The target is a DUF1569 domain-containing protein from Chitinophagaceae.

Target sequence: MQSLFNSDTYFDTIHRLNKLTPESKPLWGKMNAAQMFAHCKEVFKIPLSDVQQPRVFIGVLLGWMVKSKLYNDSPWRKNLPTSPYFKIIDERDFYIEKLRLTELIAKFYSSGPGWIGKYPHPFFGKFTPEQWGKSMFKHLDHHLKQFGV

Starting minibinder: MSERERILYRFMRVVERANSLDDLLELVSVFRPYYEAVTDGDGSRSESDIDAARAKVLRVLDRVEPDADRSSGPGILGDYTPELYAILELALD

Predicted starting complex, target first:
Amino acid sequence: MQSLFNSDTYFDTIHRLNKLTPESKPLWGKMNAAQMFAHCKEVFKIPLSDVQQPRVFIGVLLGWMVKSKLYNDSPWRKNLPTSPYFKIIDERDFYIEKLRLTELIAKFYSSGPGWIGKYPHPFFGKFTPEQWGKSMFKHLDHHLKQFGV
Amino acid sequence: MSERERILYRFMRVVERANSLDDLLELVSVFRPYYEAVTDGDGSRSESDIDAARAKVLRVLDRVEPDADRSSGPGILGDYTPELYAILELALD
Repeated sequence: MQSLFNSDTYFDTIHRLNKLTPESKPLWGKMNAAQMFAHCKEVFKIPLSDVQQPRVFIGVLLGWMVKSKLYNDSPWRKNLPTSPYFKIIDERDFYIEKLRLTELIAKFYSSGPGWIGKYPHPFFGKFTPEQWGKSMFKHLDHHLKQFGV
Repeated sequence: MSERERILYRFMRVVERANSLDDLLELVSVFRPYYEAVTDGDGSRSESDIDAARAKVLRVLDRVEPDADRSSGPGILGDYTPELYAILELALD
């Protein structure tokens, strides 16, 4: 799995994201592009948090069963259910959400592996810097593919 | 269906319907070593270690699994039913 800490991976990811327009349609699922940006933004806030988020009990209990799927080489299936916590159902501005997501991706990349992920993931627990880089790329790559880019 | 998949379905059913936190924690404590051993592709664990782990899981499942005639409604984890199904789908992948 590629890591978002790799410069070629980072710049390619930004290039892919910039191919999307307000008229872009998903190949699967119900999110429009603005909602997808908002969804990805909420996920990126986790490794960038400067405070410990409360641990989710069901994640402590069972998260270990599926944790490696967040950063392993196996692609996610297309219609994988989205956690209700990260589901976006309201209208979103395409350009605002694109800007906000791009800023968080840039912050993740520029902060580097030594600075991100100070606290355990609230559902999955501790990630190594390598696991953070792979998981953030894997999640973003999945949704970029959802939009044909 | 494989024995691993049958044990996984029994495990997830007990987790979904559990009424005792102590029983739930005991089941998870024996299930984790078994599940990691059968899903870990590096082959570091012997077949006899896997058989021993499986036996521990089955003994706890046989004791704590609800009777089908008594089993109704959500357990203490009922609020997490969507998360439990998502975990099961990913675990079967």

Every structure and binding outcome here is computed, not measured.

## Mutant M12L

Binder M12, in helix 1, grazes target M65. We need a binder at least as good as the starting design, our incumbent. Does M12L clear that bar?

Prediction: No, it falls short. The leucine grazes target L62 instead, and binder F31 loses target W64. The shorter, branched side chain may shift the neighboring packing.

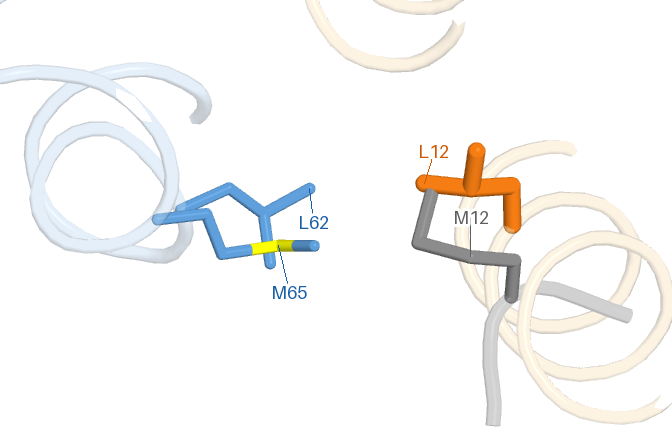
Binder M12L, old side chain gray and new orange, with target L62 and M65 in blue. Each close-up shows one of several predicted models, with close polar atoms joined by dashes; the discussion ignores those that don't recur across predictions.

## Mutant F31Y/Y80Q

Binder F31 lies against target W64 and M65, and binder Y80 against target I58. Up, down, or flat: binding after F31Y/Y80Q?

Prediction: Down. Y31 keeps only M65, while Q80 still meets I58. Both replacements add polarity against hydrophobic side chains, so either could be responsible.

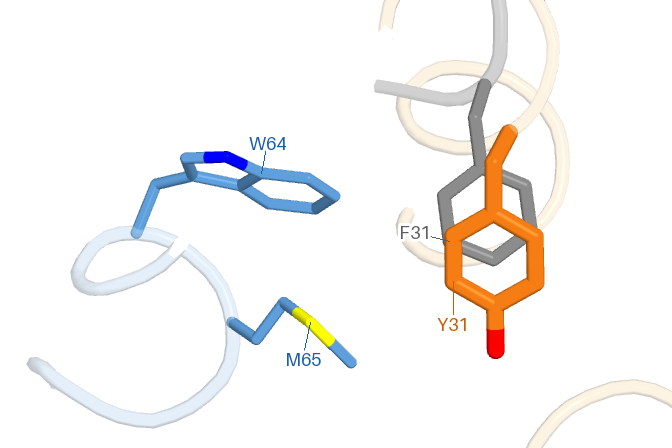
F31Y with target W64 and M65.

## Mutant L24Y/L84Q

Binder L24 touches target L61, and binder L84 touches target I58. Does L24Y/L84Q improve binding?

Prediction: No, a large regression. The binder cannot be placed on the target with confidence, so contacts offer no explanation. Added bulk at 24 and polarity at 84 are both plausible causes.

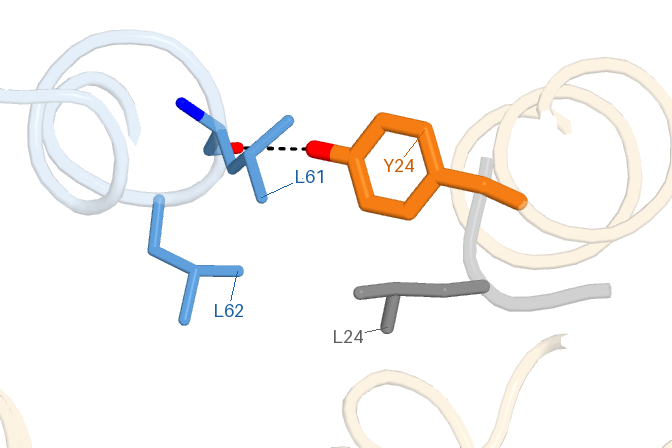
L24Y with target L61 and L62.

## Mutant E16A/P82D

Neither E16 nor P82 of the binder touches the target consistently. Does E16A/P82D at least equal the incumbent?

Prediction: Yes, and surpasses it, becoming the new incumbent. A16 stays off the interface, but D82 meets target P84, and binder L77, Y85 and I87 gain target I58, P81 and F123, respectively. Removing proline may let helix 4 settle differently, though alanine could also stabilize helix 1.

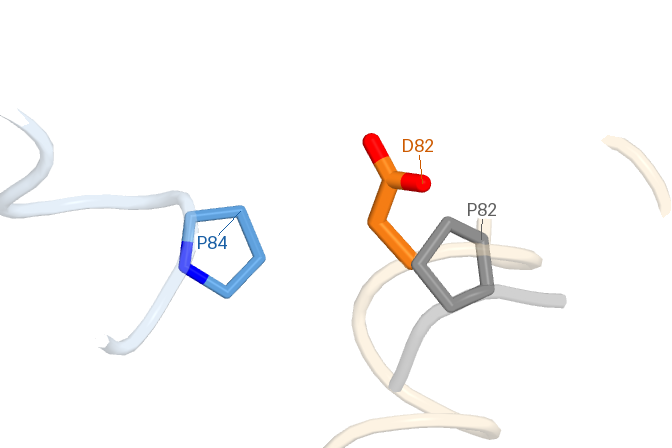
P82D with target P84.

## Mutant Y80F/E89P

Binder Y80 rests on target I58, and binder E89 on target P81. Is binding up, down, or flat after Y80F/E89P?

Prediction: Down. F80 keeps I58 and P89 touches target L80 and P81, but contacts elsewhere with target I58, W64 and M65 disappear. Proline may distort helix 4, although the missing tyrosine hydroxyl could also matter.

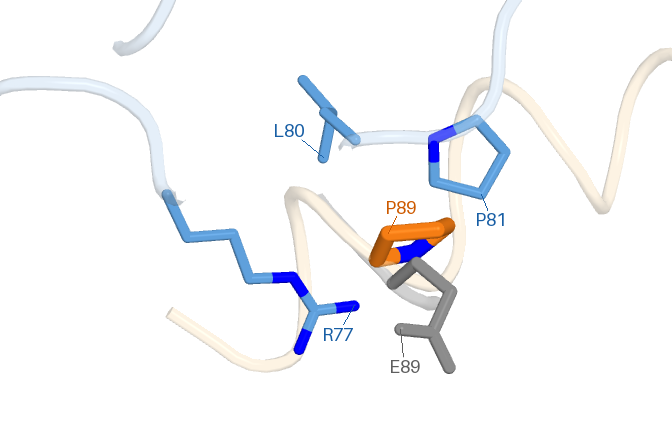
E89P with target R77, L80 and P81.

## Mutant L90E/D93S

Binder L90 nestles against target V66 and L80. Binder D93 touches target W76 and R77, hydrogen-bonding to the latter's backbone. Is L90E/D93S an improvement?

Prediction: No, a severe regression. Both new residues hydrogen-bond to target K69, but S93 gives up W76 and the R77 bond. E90 also puts a charge against V66 and L80, which is probably costly.

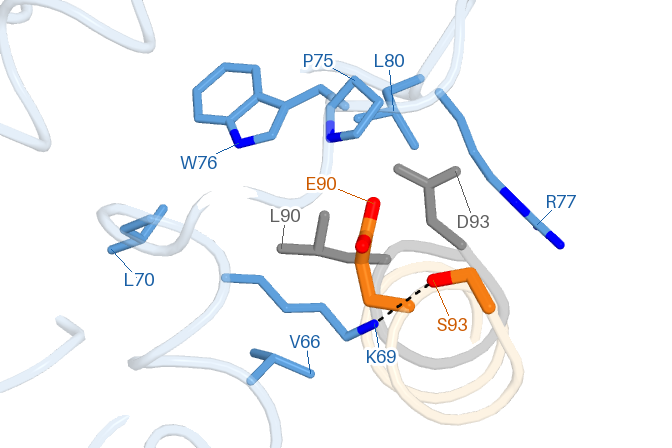
L90E/D93S with target V66, K69, W76, R77 and L80.

## Mutant Y35W

Binder Y35, in helix 2, covers target W64 and M65. Does Y35W hold its own against the incumbent?

Prediction: Yes, it roughly matches it, and the incumbent stays. W35 keeps W64 but loses M65, so the larger ring apparently brings no net gain.

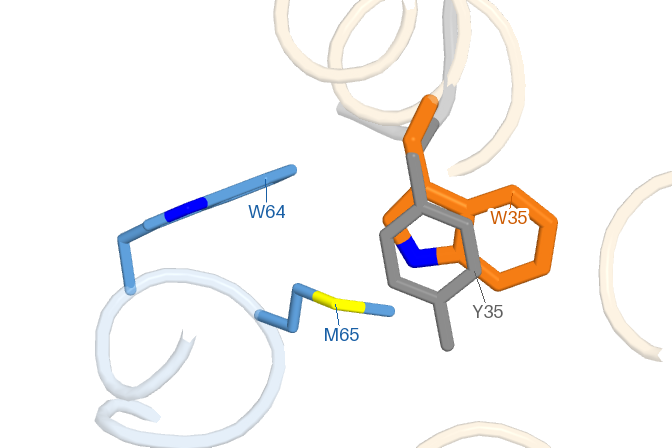
Y35W with target W64 and M65.

## Mutant E89R

Binder E89, in helix 4, leans on target P81. Up, down, or flat after E89R?

Prediction: Flat, so we keep the incumbent. Arginine touches P81 too, suggesting that this contact depends on the side chain's carbon stem more than its charge.

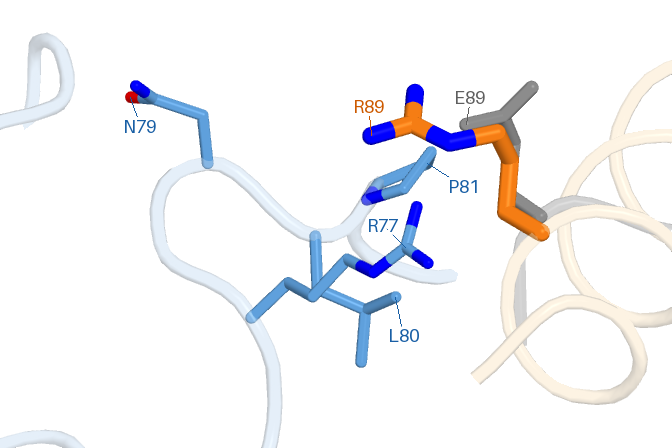
E89R with target R77, N79, L80 and P81.

## Mutant L90F/D93Q

Binder L90 still touches target V66 and L80, and binder D93 target W76 and R77. Does L90F/D93Q represent an improvement?

Prediction: Yes, an improvement, and we carry it forward. F90 adds W76 to the leucine's partners. Q93 retains W76 and the bond to R77's backbone, and its own backbone bonds to target K69. Fuller packing and the added bond may both contribute.

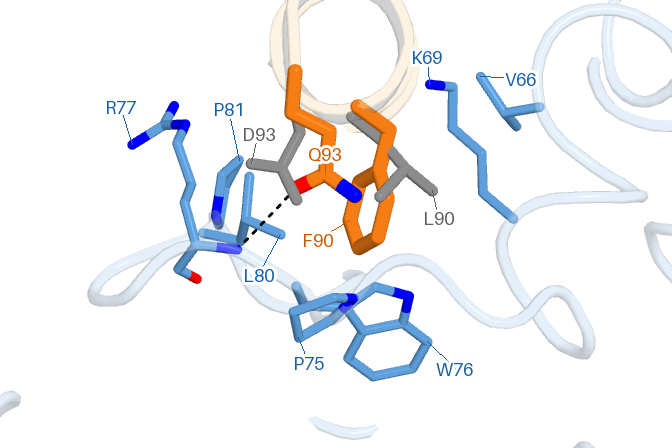
L90F/D93Q with target V66, K69, W76, R77 and L80.

## Mutant F90W

Binder F90 sits among target V66, W76 and L80. Does F90W meet the incumbent's standard?

Prediction: Yes, it exceeds it and takes over. W90 keeps all three partners, reaches target L70 and hydrogen-bonds to the backbone of target P81. The indole likely fills the pocket better while supplying an NH that phenylalanine lacks.

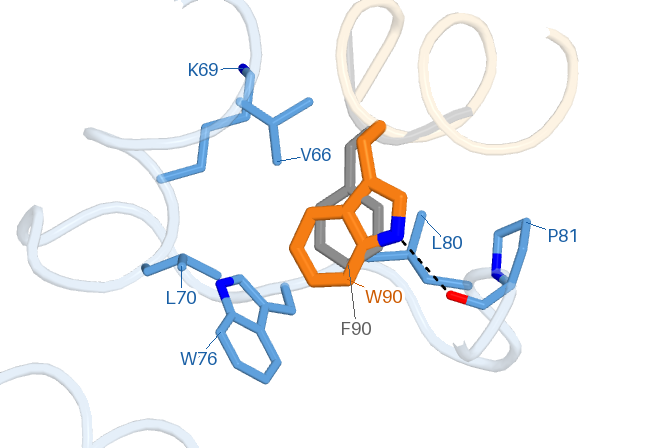
F90W with target V66, L70, W76, L80 and P81.

## Mutant L77Y/Y80Q

In the binder's loop, L77 touches target F57, and Y80 touches target F57 and I58. Where does binding go after L77Y/Y80Q: up, down, or flat?

Prediction: Sharply down. Y77 reaches both target residues, but Q80 loses F57, and binder I87 loses target M65. Both mutants containing Y80Q fare worse, hinting that the ring matters, though neither isolates it.

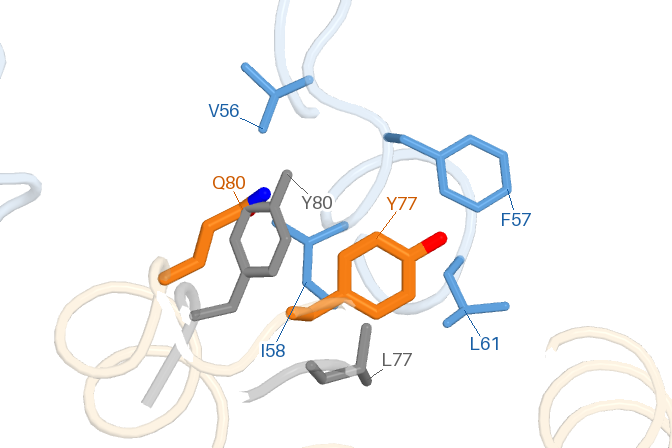
L77Y/Y80Q with target F57 and I58.

## Mutant L77R

Binder L77 makes its one contact with target F57. Does L77R improve binding?

Prediction: No, a regression. The arginine finds no lasting partner on the target. A flexible, charged side chain is probably a poor substitute for leucine beside this hydrophobic ring.

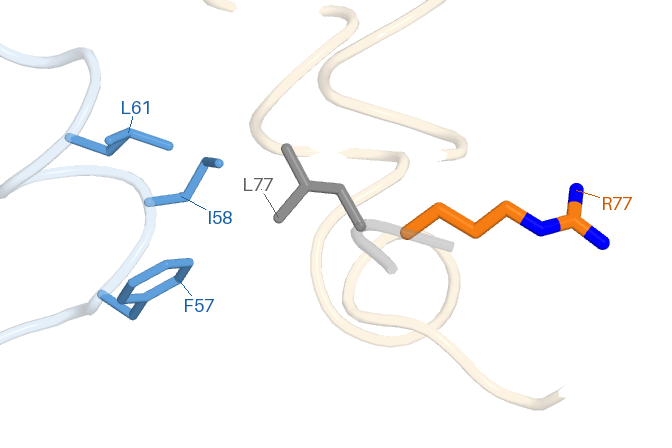
L77R with target F57, I58 and L61.

## Mutant E89W/Q93V

Binder E89 now forms a salt bridge with target R77 and touches target P81. Binder Q93 touches target K69, W76 and L80 and bonds to R77's backbone. Is E89W/Q93V at least as good as the incumbent?

Prediction: No, it falls far short. W89 lies on L80 and P81, while V93 touches only R77. Losing both polar links and much of the glutamine's packing likely outweighs the added hydrophobic surface.

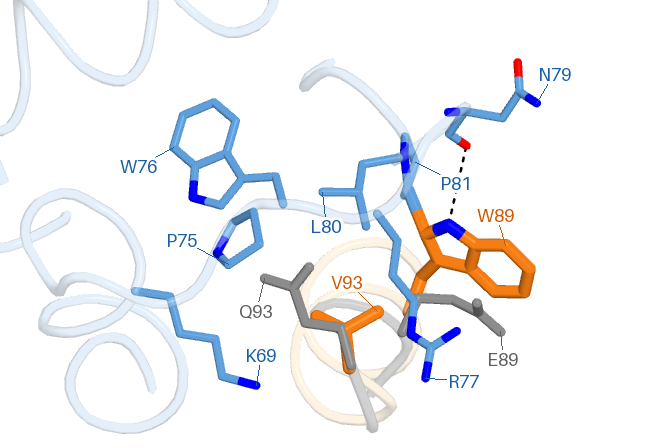
E89W/Q93V with target K69, W76, R77, L80 and P81.

## Mutant L24Y/E83D

Binder L24 contacts target L61, and binder E83 contacts target I58. Up, down, or flat with L24Y/E83D?

Prediction: Down. D83 keeps I58. Y24 touches target L61 and L62 and bonds to L61's backbone, but binder V28 loses L61. Tyrosine may crowd this spot, consistent with L24Y/L84Q, although it is never tested alone.

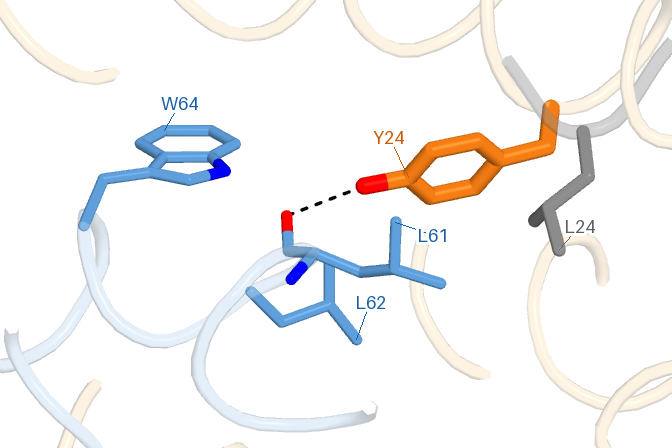
L24Y with target L61, L62 and W64.

## Mutant D82P/W90L

Binder D82 now has no stable target contact, while binder W90 touches target V66, L70, W76 and L80 and bonds to target P81's backbone. Is D82P/W90L, which restores two starting residues, an improvement?

Prediction: No, a step back. Binder P82 stays off the target, and L90 loses L70, W76 and the P81 bond. An underfilled pocket is the likely cost, though proline may contribute.

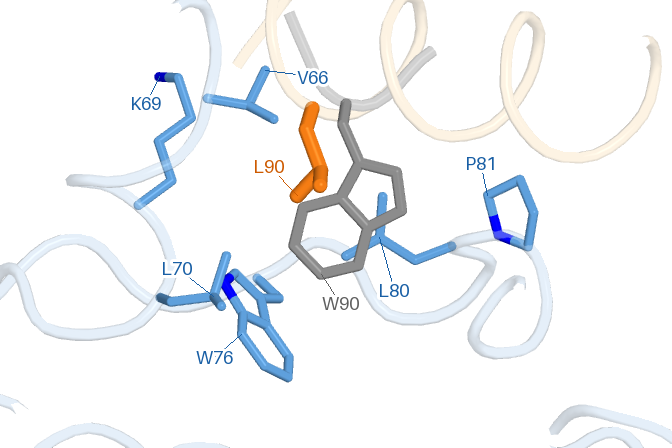
W90L with target V66, L70, W76, L80 and P81.

## Mutant Y35W/D49E

Binder Y35 touches target W64 and M65, while binder D49, in helix 3, has no regular target partner. Does Y35W/D49E clear the incumbent's bar?

Prediction: Yes, it about matches it, without displacing it. W35 again keeps only W64, and E49 stays off the interface. Position 35 seems to accept either ring.

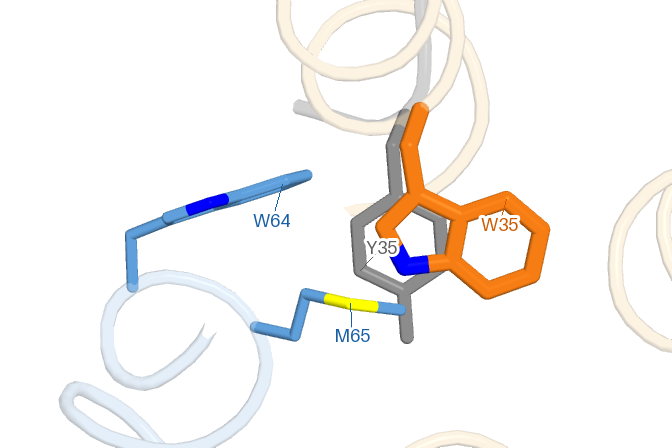
Y35W with target W64 and M65.

## Mutant W90M

Binder W90 fills the pocket of target V66, L70, W76 and L80 and bonds to target P81. Up, down, or flat after W90M?

Prediction: Down. Methionine keeps V66, W76 and L80 and touches target K69, but loses L70 and the P81 bond. Hydrophobicity alone seems unable to match the indole's breadth and hydrogen bond.

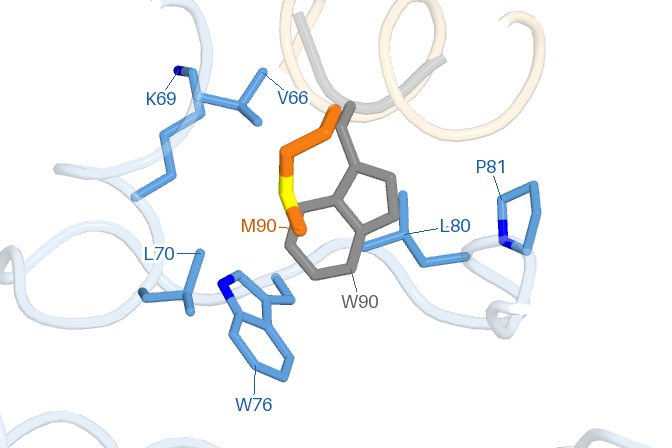
W90M with target V66, K69, L70, W76, L80 and P81.

## Mutant F11Y/Q93L

Binder F11 rests on target L62 and M65. Binder Q93 touches target K69, W76 and L80 and bonds to target R77's backbone. Does F11Y/Q93L improve binding?

Prediction: No, a regression. Y11 loses L62, and L93 touches only R77 and L80, without the bond. A hydroxyl in a greasy patch and a missing amide could each hurt.

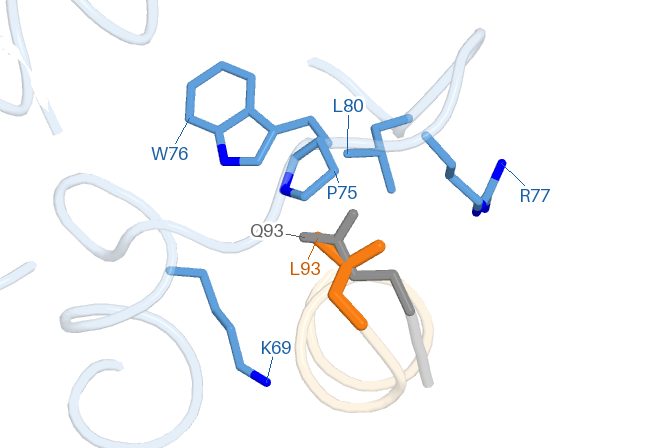
Q93L with target K69, W76, R77 and L80.

## What this target wants

The best design carries E16A/P82D/L90W/D93Q and is predicted to bind far better than the start.

Final sequence: MSERERILYRFMRVVARANSLDDLLELVSVFRPYYEAVTDGDGSRSESDIDAARAKVLRVLDRVEPDADRSSGPGILGDYTDELYAILEWALQ

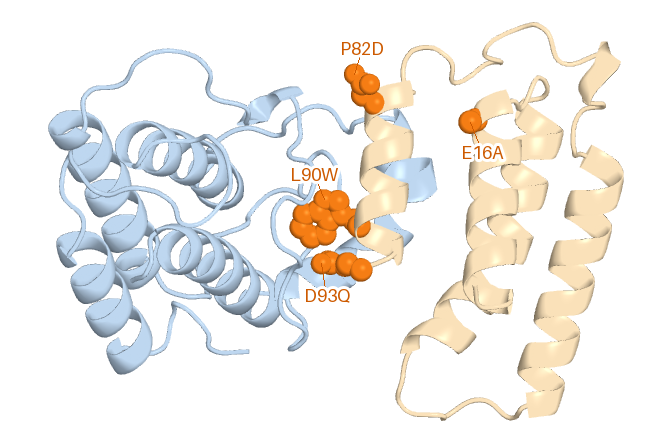
The final complex, target pale blue and binder pale orange, with side chains that differ from the start as orange spheres.

The predictions favor hydrophobic cover along target F57, I58, L61, L62, W64 and M65. The binder supplies it with aromatic rings at 11, 31, 35 and 80 and aliphatic side chains at 24, 28, 77, 84 and 87.

The clearest preference is tryptophan at binder 90, filling the pocket of target V66, L70, W76 and L80 and bonding to target P81's backbone. Nearby, the predictions favor glutamine at binder 93, which bonds to target R77's backbone. Binder 89 tolerated either charge when tested, and binder 35 takes tyrosine or tryptophan.

They disfavor arginine at binder 77, leucine at 12 and smaller residues at 90. With less certainty, because these replacements came in pairs, they also argue against added polarity on the hydrophobic face, tyrosine at binder 24, proline in helix 4 and aliphatic residues at binder 93.